The target is a DUF982 domain-containing protein from Brucellaceae, possibly just one domain of the full protein. The site is a largely helical surface with adjoining loops, and the binder is an antibody Fv.

Target sequence: MPFRGNKYQGTYAPEDLRVLQVAYNRCCAVLDRCPTTHEDKEILARAIIRTYVSGAHDPDKIAEIVAKLELARV

Starting Fv: VH: EVQLQESGAELVRPGTSVKMSCKAAGYTFTDYVLGWVKQRPGHGLEWIGDILPEADVTNYNEKFKGKATLTADTSSSTAYMQLSSLTSEDSALYYCARLNSEIGRYYAYWGQGTLVTVSA VL: DIVMTQSPASLSASVGETVTITCRASENINNQLTWYQQKQGKSPQLLVYNANNLAEGVPSRFSGSGSGTQFSLKINSLQPEDFGSYYCQHHGSPQRTFGTGTKLEIK

In silico complex, binder last:
Amino acid sequence: MPFRGNKYQGTYAPEDLRVLQVAYNRCCAVLDRCPTTHEDKEILARAIIRTYVSGAHDPDKIAEIVAKLELARV
Amino acid sequence: EVQLQESGAELVRPGTSVKMSCKAAGYTFTDYVLGWVKQRPGHGLEWIGDILPEADVTNYNEKFKGKATLTADTSSSTAYMQLSSLTSEDSALYYCARLNSEIGRYYAYWGQGTLVTVSA
Amino acid sequence: DIVMTQSPASLSASVGETVTITCRASENINNQLTWYQQKQGKSPQLLVYNANNLAEGVPSRFSGSGSGTQFSLKINSLQPEDFGSYYCQHHGSPQRTFGTGTKLEIK
């Protein structure tokens, strides 16, 4: 789980991390990926974060945007 | 090195539109949020909005919805801002700026500014 | 929306003096506040991030402090190059709200 632990604590409040984690899990569900073991989990997590900091804070919308970008990459 | 080169000064008439550019170099353009900031004499800095080029995701200050439109062209690494229905209140210096990192939250690199003068 | 209010709006000081500029947020923003310096005729530059971390290359005479709703930028032993405008900015929400600004002028 990319947003667990201390990796992002200095930059993101717990409230932010909750939204990011929900968005990540929903994106993984859309892509049919295991959220803890998939080889691209850090790439996906960074895409989730970039979408969040651009102002998209609805986790369903973030997941939709990022999943679409990921499917277009394949 | 990160560079943001903004387009040249604009002298325009009220009621028209203007489109300015911010050409990025020295980093992966698609992966960083770019913001736009207005500065009028005596009014300080005002945040207009942000764009994430890879997703074409935009977020606007409510004050600038309907006034400003942010777009990006990934093939030329260039961000654009269009201002519509210009009035004298739109006369200002306009900056583009990039966040400190892909996952950062504050601006660390700034363009030199585009001066827009709206003259009746 | 979060309102960021700076004080004073302008300040006159002499080289060698110590000054403090404040920024107040209308609600708790934790440490999610950044300070920018803008010299006359130049673009803004990053000065302090996350309330109290100096940006690369910023002299140690600058310090940021505060959390929650009250933040300060302190400049010890002012130098000629420190005169200009200072802006705080909240970066913890989808909106990136700038403070009202403080102009620091030579006395």

Every structure here is a prediction, and each binding verdict comes from assessing those models rather than from experiment. Numbering runs sequentially along each chain, with no antibody scheme applied.

The first mutant is heavy-chain Arg105→Met/light-chain Asn30→Tyr. In CDR-H3, Arg105 rests on target Thr11 and Tyr12 and forms a salt bridge with Asp16, while Asn30 in CDR-L1 only grazes target Ala13. With both replacements, the complex is predicted to form more readily, and this becomes the current lead. Met105 gives up the salt bridge but adds target Val53 to its packing. Tyr30 covers target Ala13, Pro14 and Glu15, hydrogen bonding to the last, and light-chain Asn31 gains a hydrogen bond to the target's Gly10 backbone. Broader packing plausibly helps, though the credit belongs to the pair.

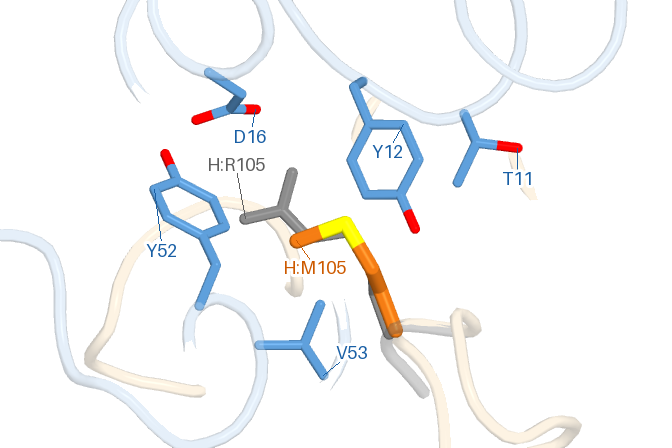
Heavy-chain Arg105→Met near target Thr11, Tyr12, Asp16 and Val53, with the old side chain gray, the new one orange and the target blue. These views use one predicted model apiece and draw its polar contacts as dashes; the discussion ignores those that don't recur across predictions.

Light-chain Pro94→Ser changes a CDR-L3 residue lying against target Gly55 and His57. As long as it is included, the binder is expected to underperform the current lead. Serine keeps only His57, and several contacts elsewhere go, including the Gly10 hydrogen bond. Proline's rigid ring may help hold the loop in place.

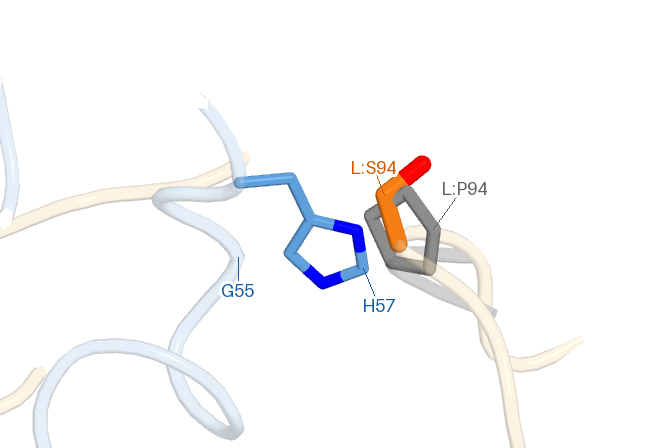
Light-chain Pro94→Ser beside target Gly55 and His57.

Light-chain Gln32→Val replaces a side chain that hydrogen bonds to target Asp16. Versus the current lead, this mutant is predicted to be the weaker binder. Valine merely brushes target Thr11 and Ala13, and the Gly10 bond disappears too. A short hydrocarbon side chain cannot donate a hydrogen bond to a carboxylate, which likely explains the loss.

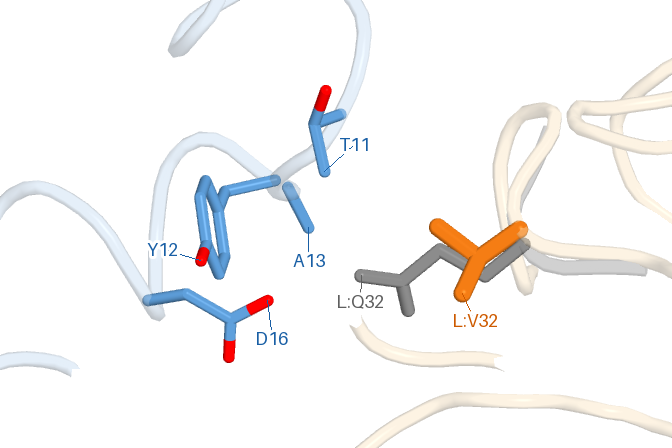
Light-chain Gln32→Val with target Thr11, Ala13 and Asp16.

Next comes heavy-chain Ile103→Asp/light-chain Tyr30→Asn. Ile103 packs against target Arg46 and Ile49 and makes a backbone hydrogen bond to Tyr12, while Tyr30 covers the target's Ala13 to Glu15 stretch. If the binder takes both, the complex is expected to form less readily. The pose shifts, leaving Asp103 just skimming target Thr11 and Asn30 just skimming Ala13. Two packing surfaces are lost together, so either could be responsible.

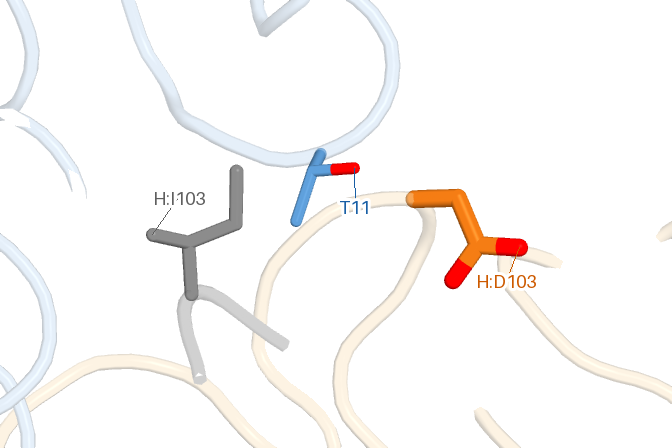
Heavy-chain Ile103→Asp near target Thr11, with the old binder overlaid on the new pose.

Light-chain Tyr30→Pro alters only the ring that covers target Ala13, Pro14 and Glu15. With proline there, the binder is predicted to fall short of the current lead. Pro30 finds no consistent contact, and the neighboring Asn31 loses its Gly10 bond. Proline probably lacks the reach, and it has no hydroxyl to offer target Glu15.

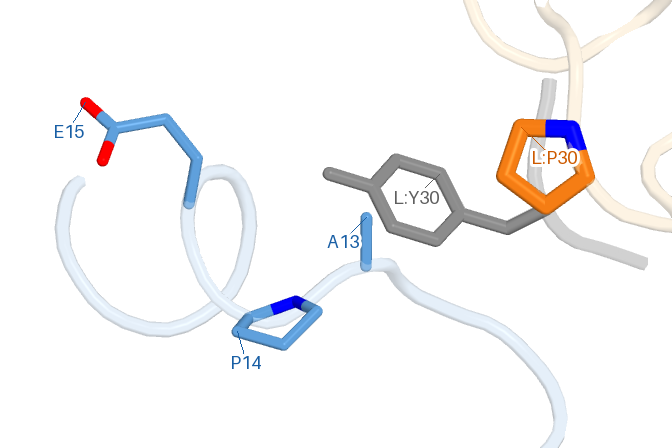
Light-chain Tyr30→Pro alongside target Ala13, Pro14 and Glu15.

Heavy-chain Glu102→Gly changes the CDR-H3 residue that forms salt bridges with target Arg46 and Arg50 and also leans on Arg50. Against the current lead, this is a far weaker binder in the prediction. The complex cannot be placed reliably, so there are no new contacts to interpret. Removing a negative charge shared by two arginines is the likely cause, and glycine may also loosen the loop.

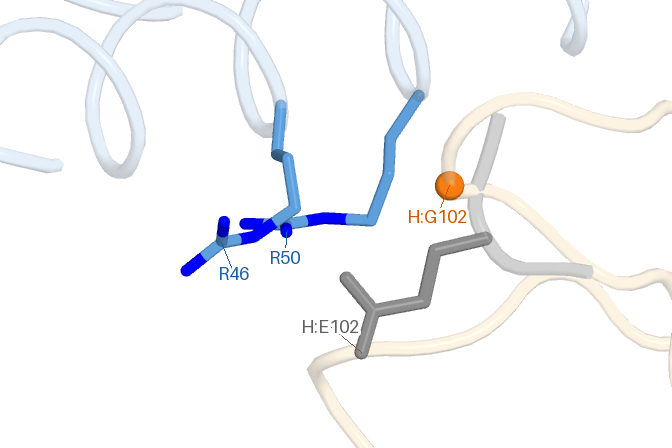
Heavy-chain Glu102→Gly with target Arg46 and Arg50.

Heavy-chain Met105→Leu swaps the side chain nestled against target Thr11, Tyr12 and Val53. If this replacement is made, the modelled complex forms about as readily, and the current lead keeps methionine. Leucine touches the same residues, suggesting that either medium-sized hydrophobic side chain suits the patch.

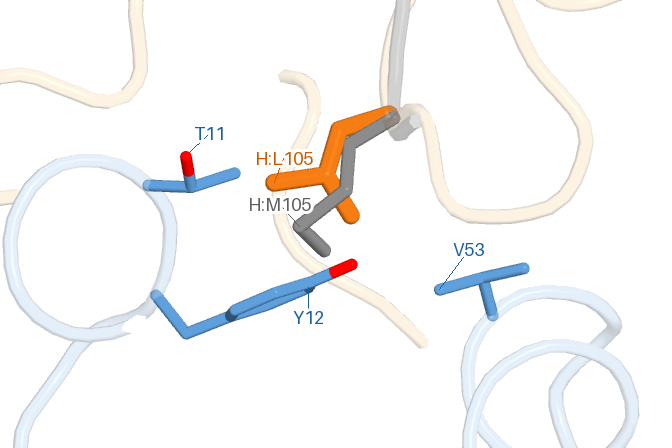
Heavy-chain Met105→Leu against target Thr11, Tyr12 and Val53.

Light-chain Arg96→Ser concerns a CDR-L3 residue that hydrogen bonds to the backbone of target Val53. As long as serine is present, the binder is expected to trail the current lead by a wide margin. No trustworthy binding arrangement emerges. Serine is presumably too short to reach that backbone, although arginine might also support the surrounding loops.

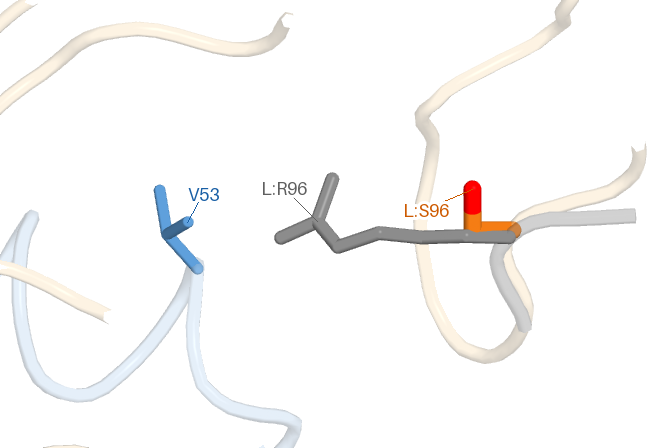
Light-chain Arg96→Ser near target Val53.

Light-chain Tyr30→Arg returns to the position over target Ala13, Pro14 and Glu15. Compared with the current lead, this mutant is predicted to bind more weakly. Arginine packs only against Ala13 and forms no salt bridge with Glu15, while light-chain Gln32 loses its bond to target Asp16. Taken with the proline result, this suggests that a broad ring matters more here than length or complementary charge.

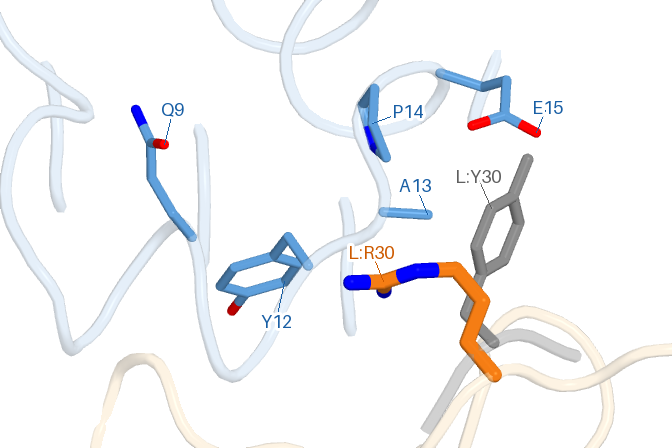
Light-chain Tyr30→Arg with target Ala13, Pro14 and Glu15.

Light-chain Pro94→Gly revisits the proline against target Gly55 and His57. If glycine goes in, the complex is expected to form less readily. Both contacts become marginal and, as with serine, the binder loses the Gly10 bond and the contact between heavy-chain Met105 and target Thr11. These shared distant losses fit a role for proline in positioning the interface.

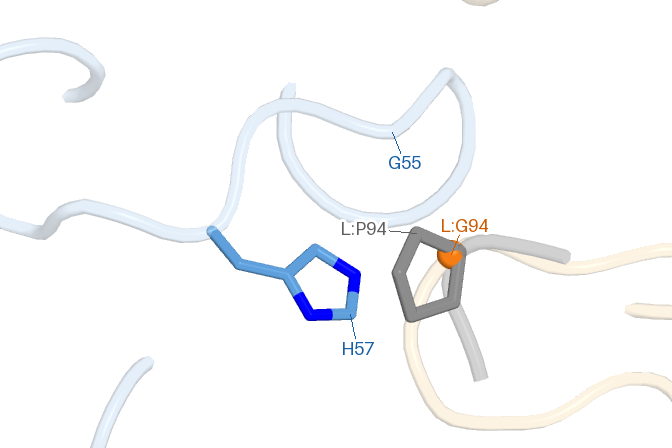
Light-chain Pro94→Gly beside target Gly55 and His57.

Heavy-chain Leu99→Thr changes a CDR-H3 residue that only lightly touches target Val53. With it included, the binder is predicted to underperform the current lead. Threonine has no lasting target contact, and heavy-chain Met105 slips off target Thr11. So faint an original contact hardly explains the result, though leucine may brace the loop.

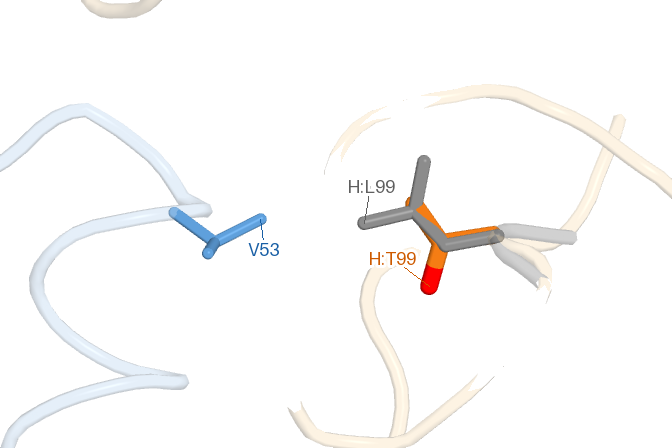
Heavy-chain Leu99→Thr near target Val53.

Heavy-chain Glu102→Asp shortens the acid paired with target Arg46 and Arg50. Versus the current lead, this is predicted to be the stronger binder, and it takes over as the lead. Aspartate keeps both salt bridges but no longer packs against Arg50, which now gains packing from heavy-chain Glu54. The shorter side chain may hold the same charge in place with less loss of flexibility, although the contacts alone don't establish that.

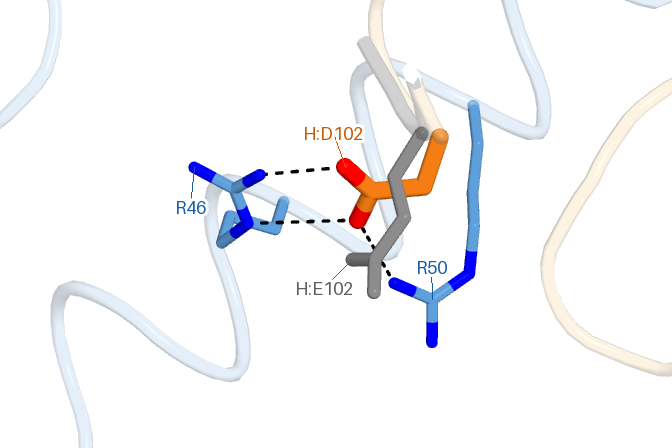
Heavy-chain Glu102→Asp with target Arg46 and Arg50.

Heavy-chain Asp31→Gln changes a CDR-H1 residue that barely reaches target Arg50. If the binder takes this replacement, the complex is expected to form more readily, so it too is carried forward. Glutamine packs against Arg50. The aspartate was making no salt bridge, so trading its charge for extra reach plausibly costs little and improves the fit.

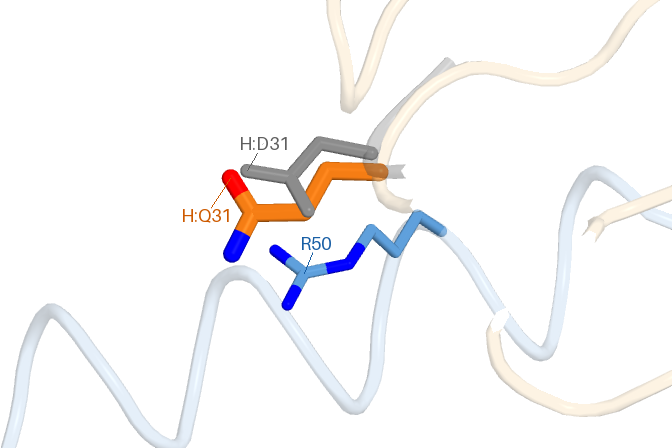
Heavy-chain Asp31→Gln beside target Arg50.

Light-chain Ser93→Tyr replaces a CDR-L3 residue that both touches and hydrogen bonds to target His57. With tyrosine included, the binder is predicted to track the current lead closely, and serine stays. The ring packs against His57 without the hydrogen bond, so its larger surface may roughly compensate.

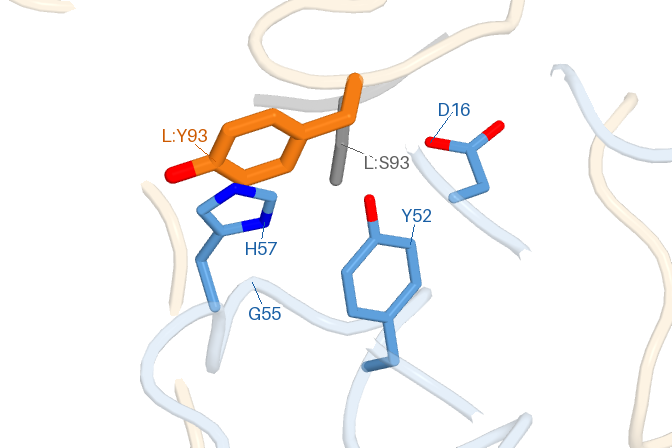
Light-chain Ser93→Tyr near target Gly55 and His57.

In heavy-chain Asp56→Glu/Asp102→Gly, the first position, in CDR-H2, has no regular target contact, while the second bridges target Arg46 and Arg50. Versus the current lead, the mutant is expected to be a much weaker binder. Glu56 still makes no steady contact, Gly102 only grazes target Tyr12, Arg46 and Ile49, and heavy-chain Ile103 comes off Ile49. Since glycine alone at 102 was already very damaging in the models, the lost salt bridges are the likely cause.

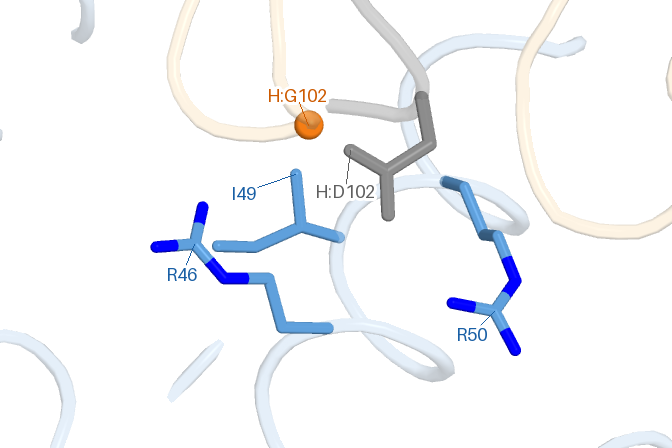
Heavy-chain Asp102→Gly with target Arg46, Ile49 and Arg50.

Heavy-chain Leu52→Phe/Ile103→Val changes two hydrophobic residues. Leu52 in CDR-H2 rests on target Arg50 and Ser54, while Ile103 packs against Arg46 and Ile49 and bonds to Tyr12 through the backbone. If both are replaced, the complex is predicted to form far less readily. In a shifted pose, Phe52 lies on target Arg50 and Thr51, and Val103 scarcely touches Tyr12. Crowding by the ring, lost packing at 103, or both could be responsible.

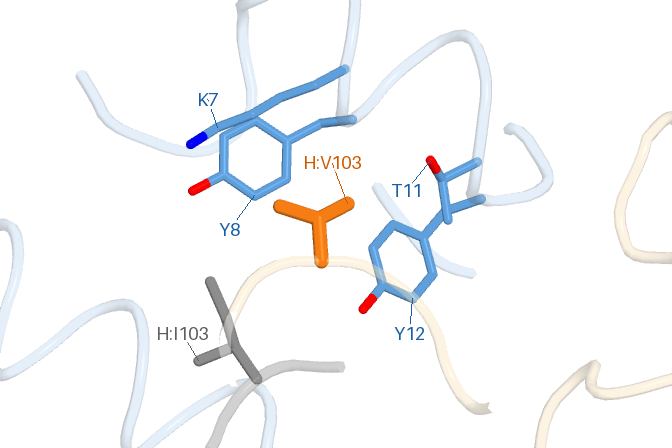
Heavy-chain Ile103→Val near target Thr11 and Tyr12, with the old binder overlaid on the new pose.

The best design overall carries heavy-chain Asp31→Gln/Glu102→Asp/Arg105→Met and light-chain Asn30→Tyr. It is predicted to bind far better than the starting Fv, with a confidently modelled interface.

Final Fv: VH: EVQLQESGAELVRPGTSVKMSCKAAGYTFTQYVLGWVKQRPGHGLEWIGDILPEADVTNYNEKFKGKATLTADTSSSTAYMQLSSLTSEDSALYYCARLNSDIGMYYAYWGQGTLVTVSA VL: DIVMTQSPASLSASVGETVTITCRASENIYNQLTWYQQKQGKSPQLLVYNANNLAEGVPSRFSGSGSGTQFSLKINSLQPEDFGSYYCQHHGSPQRTFGTGTKLEIK

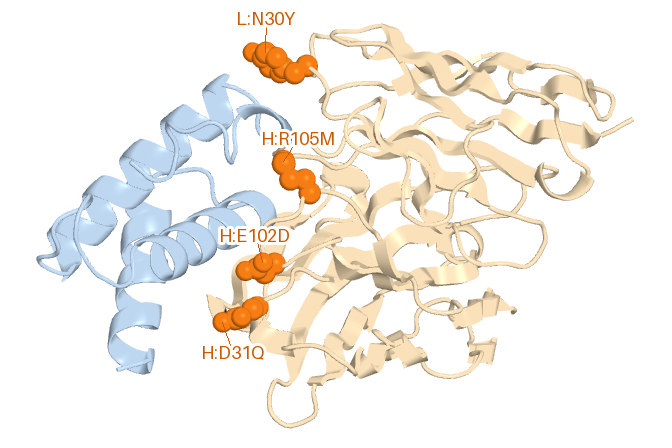
The whole final complex, with the target pale blue, the binder pale orange and side chains that differ from the start shown as orange spheres.

For this target, the predictions favor an acid at heavy-chain 102, preferably aspartate, to engage target Arg46 and Arg50, along with a long hydrogen bond donor, light-chain Arg96, for the target's Val53 backbone. Around these, they favor glutamine at heavy-chain 31 against target Arg50, and methionine or leucine at heavy-chain 105 against target Tyr12 and Val53. On the target's Ala13 to Asp16 stretch, they prefer the ring of light-chain Tyr30 and the amide of light-chain Gln32. Light-chain 93 accepts serine or tyrosine against target His57.

The models also favor keeping light-chain Pro94 and heavy-chain Leu99, perhaps for loop support, as neither is a notable contact in the final complex. Heavy-chain Leu52 and Ile103 look worth retaining, though they were only changed alongside other residues. The replacements to avoid most, according to the predictions, are glycine at heavy-chain 102, serine at light-chain 96 and the heavy-chain Leu52→Phe/Ile103→Val pair.